Student: The site centres on a loop proline in the target, a PRC-barrel domain-containing protein from Ilumatobacter. The binder is a nanobody, numbered sequentially rather than by an antibody scheme.

Target: MSEHLPHSTSYRGHDVVDPTHRLIGTISDVVFDDHGDPQWAVVDLGLLRSSHYLPVASGYMTESGEFVVPFDKKVVKSAPKVERNHVVDATVSRELERHYELT

Starting binder: QVQLQESGGGLVQPGGSLRLSCTASESNPRFKGNGWYRQISGKERELVARILILSGSIDYSDSVKGRFTITRDNTKNTVYLQMNSLKRGDTAVYYCNAWIYVSGRFREIWGQGTQVTVSS

Backbone model:
């Protein structure tokens, strides 16, 4: 049981909601760490030019397929932005970790 | 492990006030959100009030807006619910919860609850 952790396909297409179930956005992609585990979710907020990232460890998937996180849309919208074709390098990861207070 | 302890429940007349407190067992836990929920007898647990700490957003259920106020004292690891203008329909067990960052993951934890009874 513990070896069958969520996979990337468990995230794509699912809505991200705050704890009152208000929509934040939809997961369009997942960024993996060096161990192949999901690290960042790429979230589409309906904005045209920027990818918005949130930490996969930030919440949980409900049975109805909503990904619940303990922050709201304005936190995700104000996160460090990355051009659509950029990778999440160590510098960007540190900025994201600082933004979400993960360290 | 972080544990939540509620206090301040009791018996009060309609129109009265109570202040609930919820204190974390550890100093400086990484809270990301706090909330108060209630369970009215025979009903499912429902949101009363919630704070999301990163944004400062506060939410109230419609049934308590204008009467209840959630606040947080970071220096005491305590969240409060000030309940004014209490009605008999507010009778319930009140639970505090928190979203905390533990072992690389956010998770939701709950207190054991405190009874609030509004009766003449």
């Amino acid at each position: 049981m513990s070896e069958h952790l969520p996979h990337s396909t468990s995230y794509r297409g699912h809505d991200v909601v705050d704890p009152t179930h208000r929509l934040i956005g939809t997961i369009s992609d997942v960024v993996f760490d060096d161990h192949g585990d999901p690290q960042w979710a790429v979230v589409d907020l309906g904005l045209l030019r920027s990818s918005h990232y949130l930490p996969v460890a930030s919440g949980y998937m409900t049975e109805s397929g909503e990904f619940v996180v303990p922050f709201d849309k304005k936190v995700v919208k104000s996160a460090p932005k990355v051009e659509r074709n950029h990778v999440v390098d160590a510098t960007v990861s540190r900025e994201l970790e600082r933004h979400y207070e993960l360290t | 492990q972080v544990q939540l302890q509620e206090s301040g429940g009791g018996l009060v007349q309609p129109g009265g006030s109570l202040r609930l407190s919820c204190t974390a067992s550890e100093s400086n836990p990484r809270f990301k959100g706090n909330g108060w929920y209630r369970q009215i007898s025979g009903k499912e647990r429902e949101l009363v009030a919630r704070i999301l700490i990163l944004s400062g957003s506060i939410d109230y259920s419609d049934s308590v807006k204008g009467r209840f106020t959630i606040t947080r004292d970071n220096t005491k690891n305590t969240v409060y619910l000030q309940m004014n203008s209490l009605k008999r329909g507010d009778t319930a067990v009140y639970y505090c919860n928190a979203w905390i960052y533990v072992s690389g993951r956010f998770r939701e934890i709950w207190g054991q609850g405190t009874q609030v009874t509004v009766s003449s």

Tutor: That proline is the target's P70. All structures and effects here come from computational prediction, not measurement, and real binding may differ. Mutations are always in the binder, and each variant is compared with the parent sequence, the best design so far.

Student: Binder L54 rests against target F71, V75, Y100 and E101. R105 grazes target A57, while F106 hydrogen-bonds to A57 backbone to backbone and touches S58, P70 and L102. Is L54I/R105G/F106W beneficial, detrimental or neutral?

Tutor: Strongly detrimental, by prediction, and no reliable bound pose emerges. Altered branching, a looser backbone or a bigger ring could each spoil the fit.

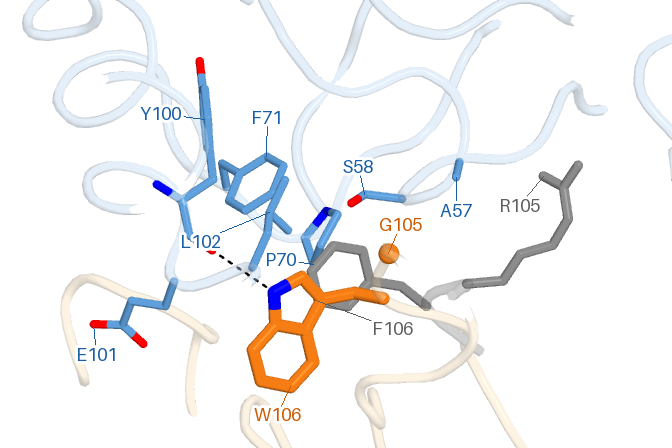
F106W and R105G near target A57, P70 and L102, with old side chains gray, new ones orange and target residues blue. These views use one predicted model apiece and draw its polar contacts as dashes; the text follows the consensus of the predictions, so the two can differ.

Student: Binder R50 lies against target P19 and hydrogen-bonds to its backbone, and S57 skims target D72. Would R50K/S57Y hurt binding?

Tutor: Yes, it's predicted to hurt badly, leaving the binder's placement uncertain. Tyrosine may crowd D72, though the lysine could also contribute.

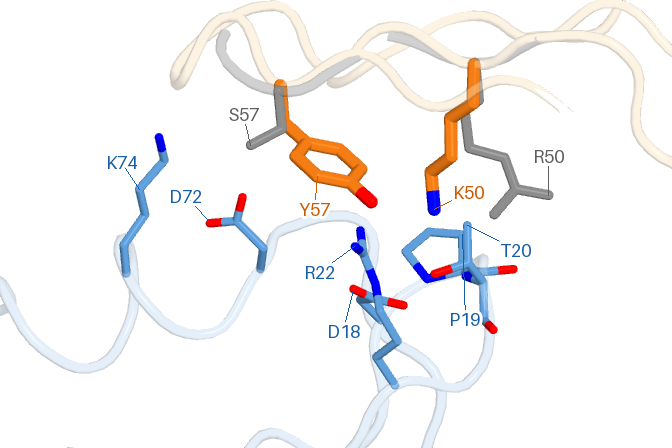
R50K/S57Y overlaid on the parent's pose, near target P19, T20 and D72.

Student: Binder R30 hydrogen-bonds to the target backbone at L102 and T103, G104 brushes A57, and F106 covers P70 and L102. What's R30L/G104S/F106S likely to do?

Tutor: Likely diminish binding sharply, with no dependable complex predicted. Losing the aromatic ring is one plausible cause among three changes.

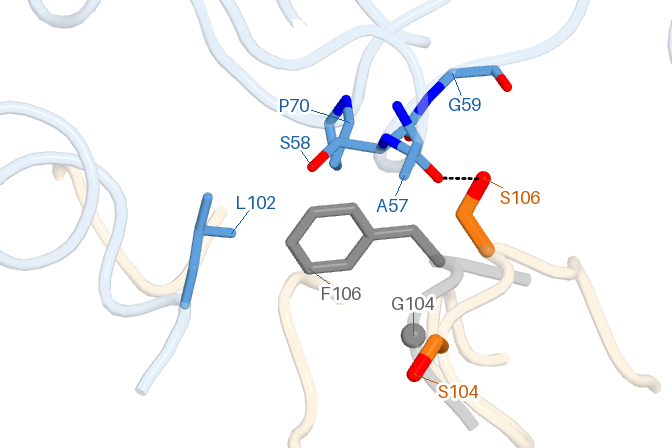
F106S and G104S beside target A57, S58, P70 and L102.

Student: Binder R50 and L52 both meet target P19, and L52 also reaches F71 and D72. After R50E/L52S, does it bind more or less avidly?

Tutor: Far less avidly, the model suggests, and it finds no convincing pose. Serine gives up nonpolar surface, and glutamate may suit this rather acidic site poorly.

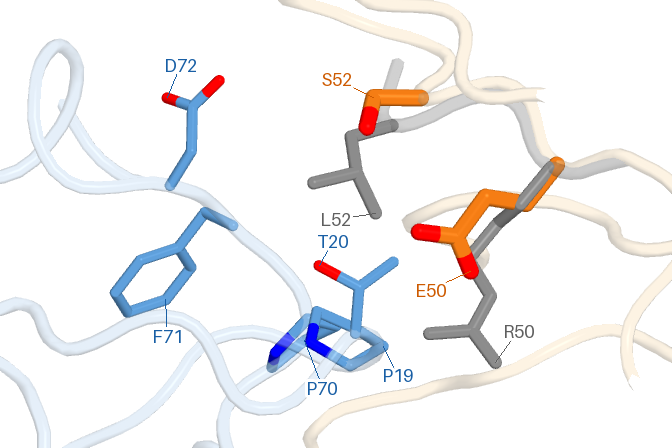
R50E/L52S overlaid on the parent's pose, near target P19, F71 and D72.

Student: Binder S57 sits at the edge of target D72, and Y101 leans on target L102. Is it true that S57Y/Y101G would leave binding unaffected?

Tutor: No, predicted binding drops steeply, without a trustworthy pose. S57Y now appears in two heavy losses, which suggests little room there, although glycine also removes the side chain that meets L102.

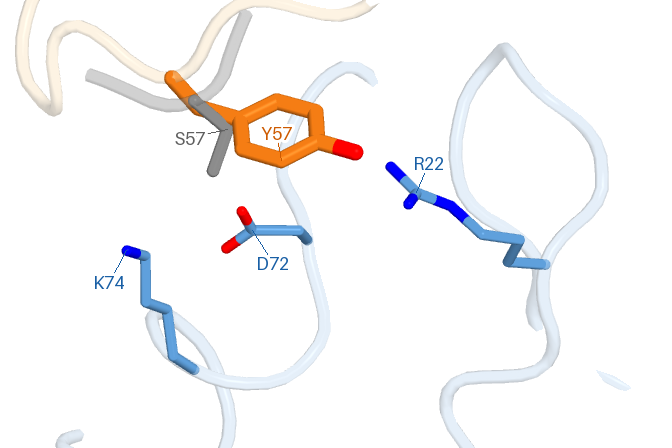
S57Y overlaid on the parent's pose, near target R22, D72 and K74.

Student: Binder K32 touches target P70 and holds E101 through a salt bridge and a backbone hydrogen bond. V102 has no lasting contact. Imagine a version differing only by K32L/V102Y. How would its affinity compare?

Tutor: Predicted affinity is roughly unchanged. L32 keeps the P70 contact, while binder R30 picks up E101 and L47 meets target T20. The lysine's charge seems dispensable.

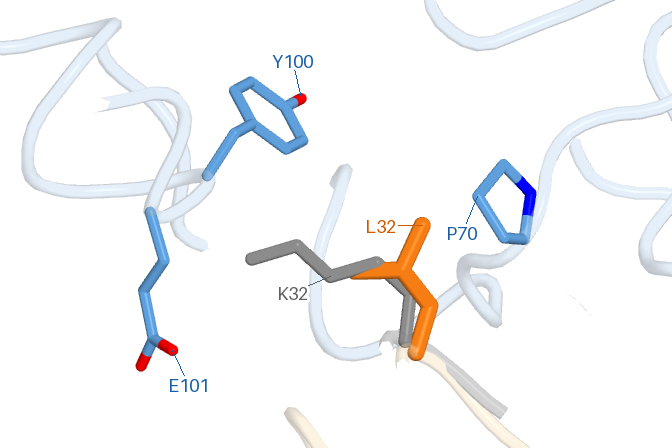
K32L beside target P70, Y100 and E101.

Student: Binder K32 again starts on target P70 and E101, and R107 has no stable partner. Which label fits K32Y/R107Q: beneficial, detrimental or neutral?

Tutor: Strongly beneficial in the prediction, so this becomes the parent sequence. Y32 lies against target P70 and F71 and hydrogen-bonds to the backbone of Y100 and E101. Binder R30 takes over the E101 salt bridge but releases T103, and F106 loses its bond to A57. A ring may fill this spot better than lysine or leucine, though R107Q's share is unknown.

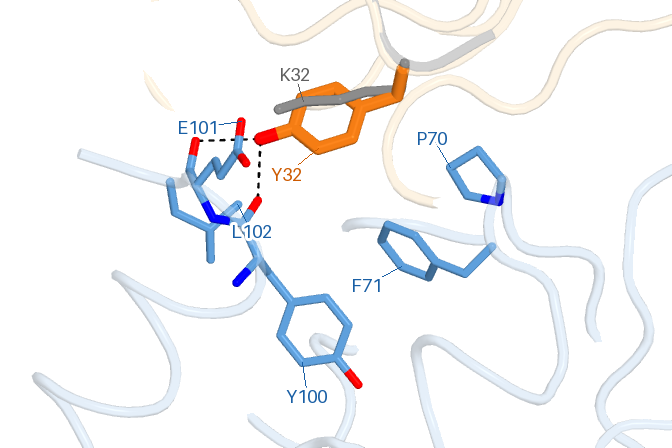
K32Y among target P70, F71, Y100 and E101.

Student: Binder R30 now pairs with target E101, and G33 makes no consistent contact. Would R30K/G33V hurt?

Tutor: No, it's actually predicted to help, and both mutations are carried forward. K30 keeps the salt bridge, V33 reaches target P70, and binder R50 and D59 gain hydrogen bonds to target T20. Valine may fill a gap beside the proline, but neither mutation is tested alone.

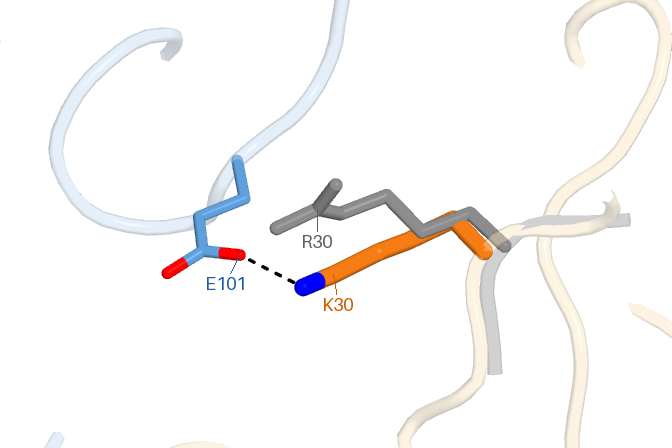
R30K beside target E101.

Student: Binder F31 has no regular contact, and S57 now hydrogen-bonds to target D72. What's F31I/S57N likely to do?

Tutor: Likely diminish binding greatly, according to the model. N57 still bonds to D72 and I31 stays off the target, so the contacts don't explain it.

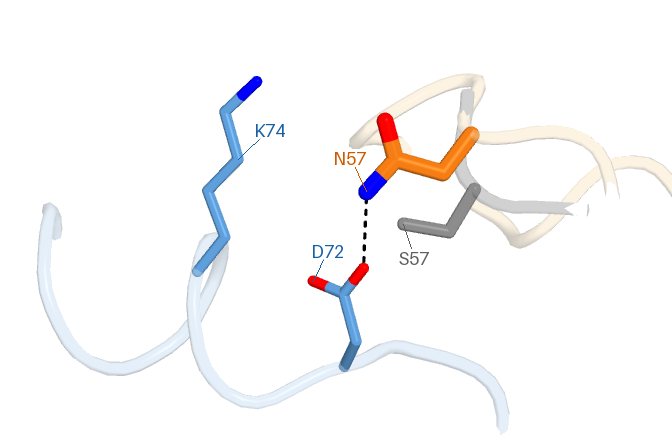
S57N beside target D72 and K74.

Student: Binder Y101 rests on target L102, while P29 and E108 lack steady partners. After P29V/Y101R/E108I, is binding more or less avid?

Tutor: More avid, as modelled, making this the parent sequence. R101 still touches L102 and adds a hydrogen bond to its backbone, while I108 meets target Y60. Trading an acid for a nonpolar side chain beside that ring may help, but the gain belongs to all three together.

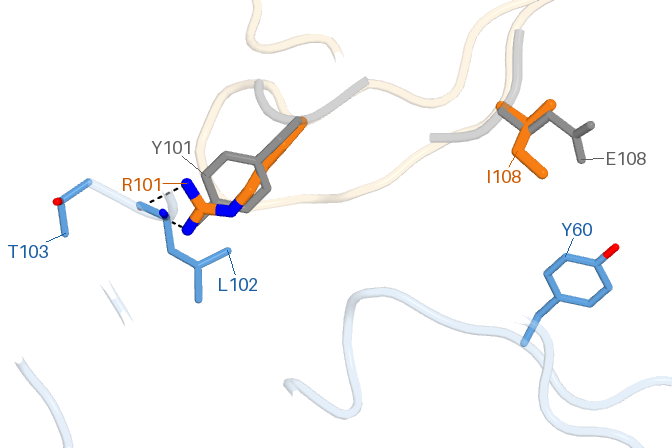
Y101R and E108I with target Y60, L102 and T103.

Student: Binder K30 pairs with target E101, and R101 bonds to target L102. Would restoring the originals with K30R/R101Y leave binding unaffected?

Tutor: Yes, essentially unaffected in the prediction, so the parent sequence stays. The salt bridge and L102 packing survive, while the hydrogen bond goes, as does binder L54's contact with target Y100. The earlier gains therefore probably owe more to G33V and to P29V or E108I.

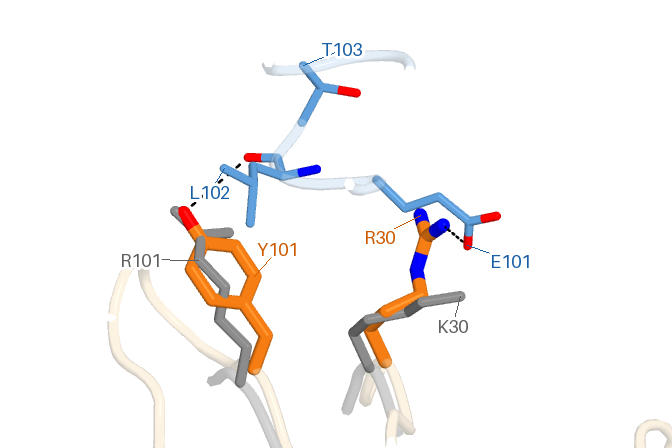
K30R/R101Y beside target E101, L102 and T103.

Student: Binder V33 sits on target P70, and I108 on target Y60. Imagine changing only V33P/I108V. How would affinity compare?

Tutor: Much lower predicted affinity, with no well-defined complex. Proline may distort the binder's backbone, and the shorter valine may fall short of Y60.

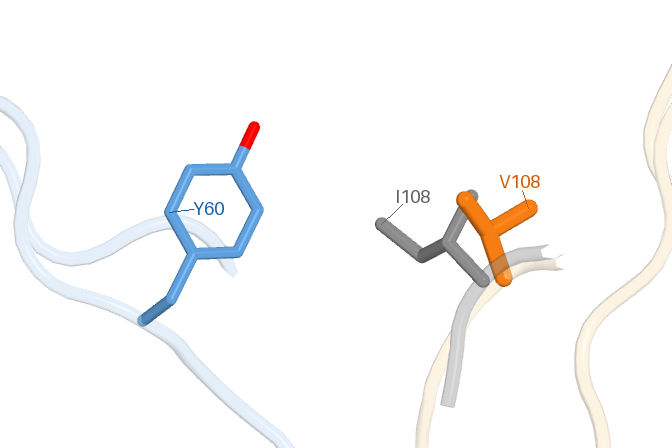
I108V overlaid on the parent's pose, beside target Y60.

Student: Binder V33 meets target P70, L54 nestles by F71, V75 and Y100, and W99 spans Y60, V68, V69 and P70. Is V33F/L54I/W99F beneficial, detrimental or neutral?

Tutor: Severely detrimental by computation, and the binder cannot be placed with confidence. All three stay hydrophobic, so shape probably matters. L54I recurs in a large loss, but never on its own.

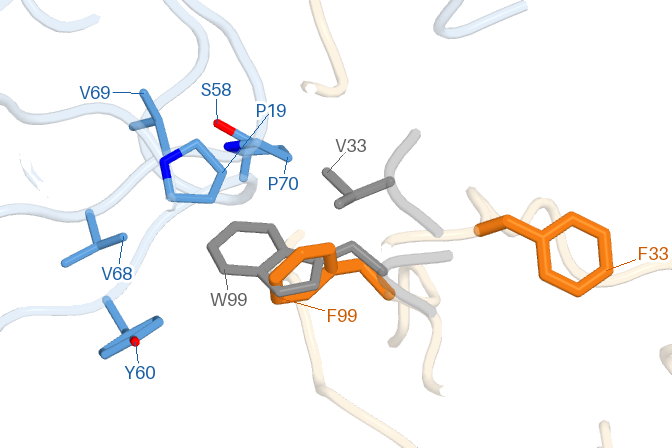
V33F and W99F overlaid on the parent's pose, near target Y60, V68 and P70.

Student: Binder Y32 covers target P70 and F71 and bonds to the Y100 and E101 backbone. R101 grips target L102. Would Y32F/R101K hurt?

Tutor: No, no real effect is predicted, and the parent sequence stands. F32 keeps the packing without the hydrogen bonds, and K101 keeps only its bond to L102's backbone. At position 32, the ring apparently matters more than the hydroxyl.

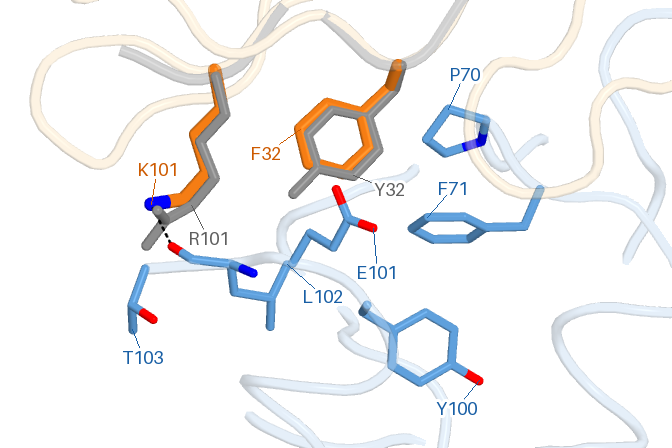
Y32F/R101K near target P70, F71, E101 and L102.

Student: Binder R50 hydrogen-bonds to target P19 and T20, and S55 to target D72. What's R50I/S55H likely to do?

Tutor: Likely nothing, the model says, so it isn't kept. I50 only grazes P19 and T20, binder D59 loses its T20 bond, and H55 lies against D72 and K74. Either those hydrogen bonds add little or histidine compensates, so the earlier losses involving R50 may stem from the accompanying mutations.

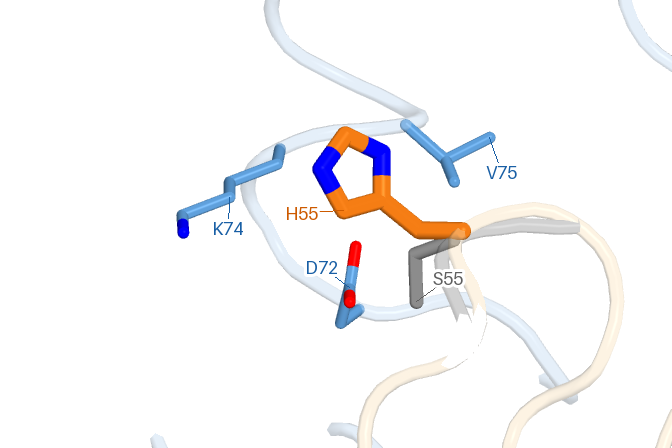
S55H beside target D72, K74 and V75.

Student: With binder R50 still on target P19 and T20, and R101 on target L102, does R50F/R101I bind more or less avidly?

Tutor: Less avidly, by prediction. F50 touches T20 without hydrogen bonding, and I101 hardly reaches S58 or L102. Binder F106 also loses target A57 and L102, and D59 its T20 bond. Since isoleucine at 50 can be tolerated, uncovering L102 is a plausible cause, though phenylalanine may also fit poorly.

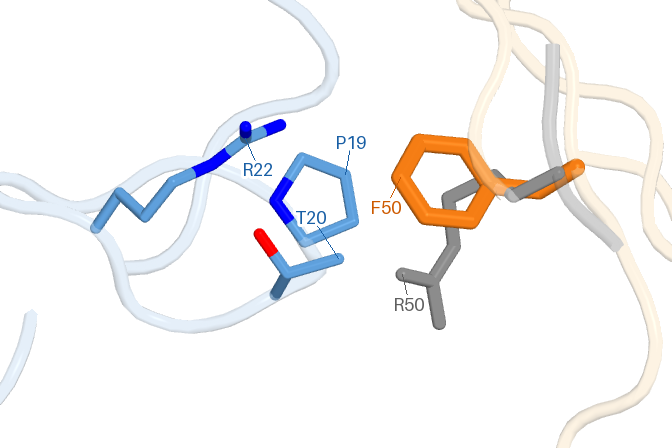
R50F beside target P19, T20 and R22.

Student: Which design comes out best overall?

Tutor: The one carrying P29V/R30K/K32Y/G33V/Y101R/R107Q/E108I, predicted to bind far better than the start.

Its sequence: QVQLQESGGGLVQPGGSLRLSCTASESNVKFYVNGWYRQISGKERELVARILILSGSIDYSDSVKGRFTITRDNTKNTVYLQMNSLKRGDTAVYYCNAWIRVSGRFQIIWGQGTQVTVSS

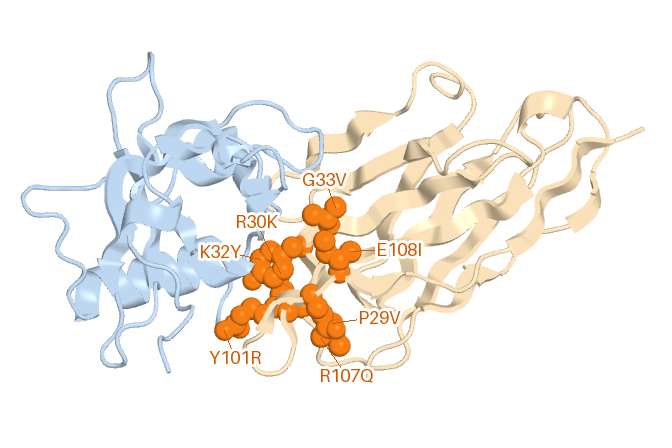
The final complex, with the target pale blue, the binder pale orange and side chains that differ from the start as orange spheres.

Student: So what does this target want from a binder?

Tutor: The predictions favor snug nonpolar cover over target P70 and its surroundings: an aromatic ring at binder position 32, valine at 33, and W99 and F106, flanked by L52, L54 and I108. Around that, they favor lysine or arginine at 30 for target E101, arginine, lysine or tyrosine at 101 for target L102, and a small serine at 57 by target D72. Several individual hydrogen bonds appear expendable.

They disfavor enlarging binder residue 57, putting proline or phenylalanine at 33, and reshaping the hydrophobic side chains at 52, 54, 99, 106 and 108. Each of those warnings rests on combined mutations, so the blame on any single position remains an inference.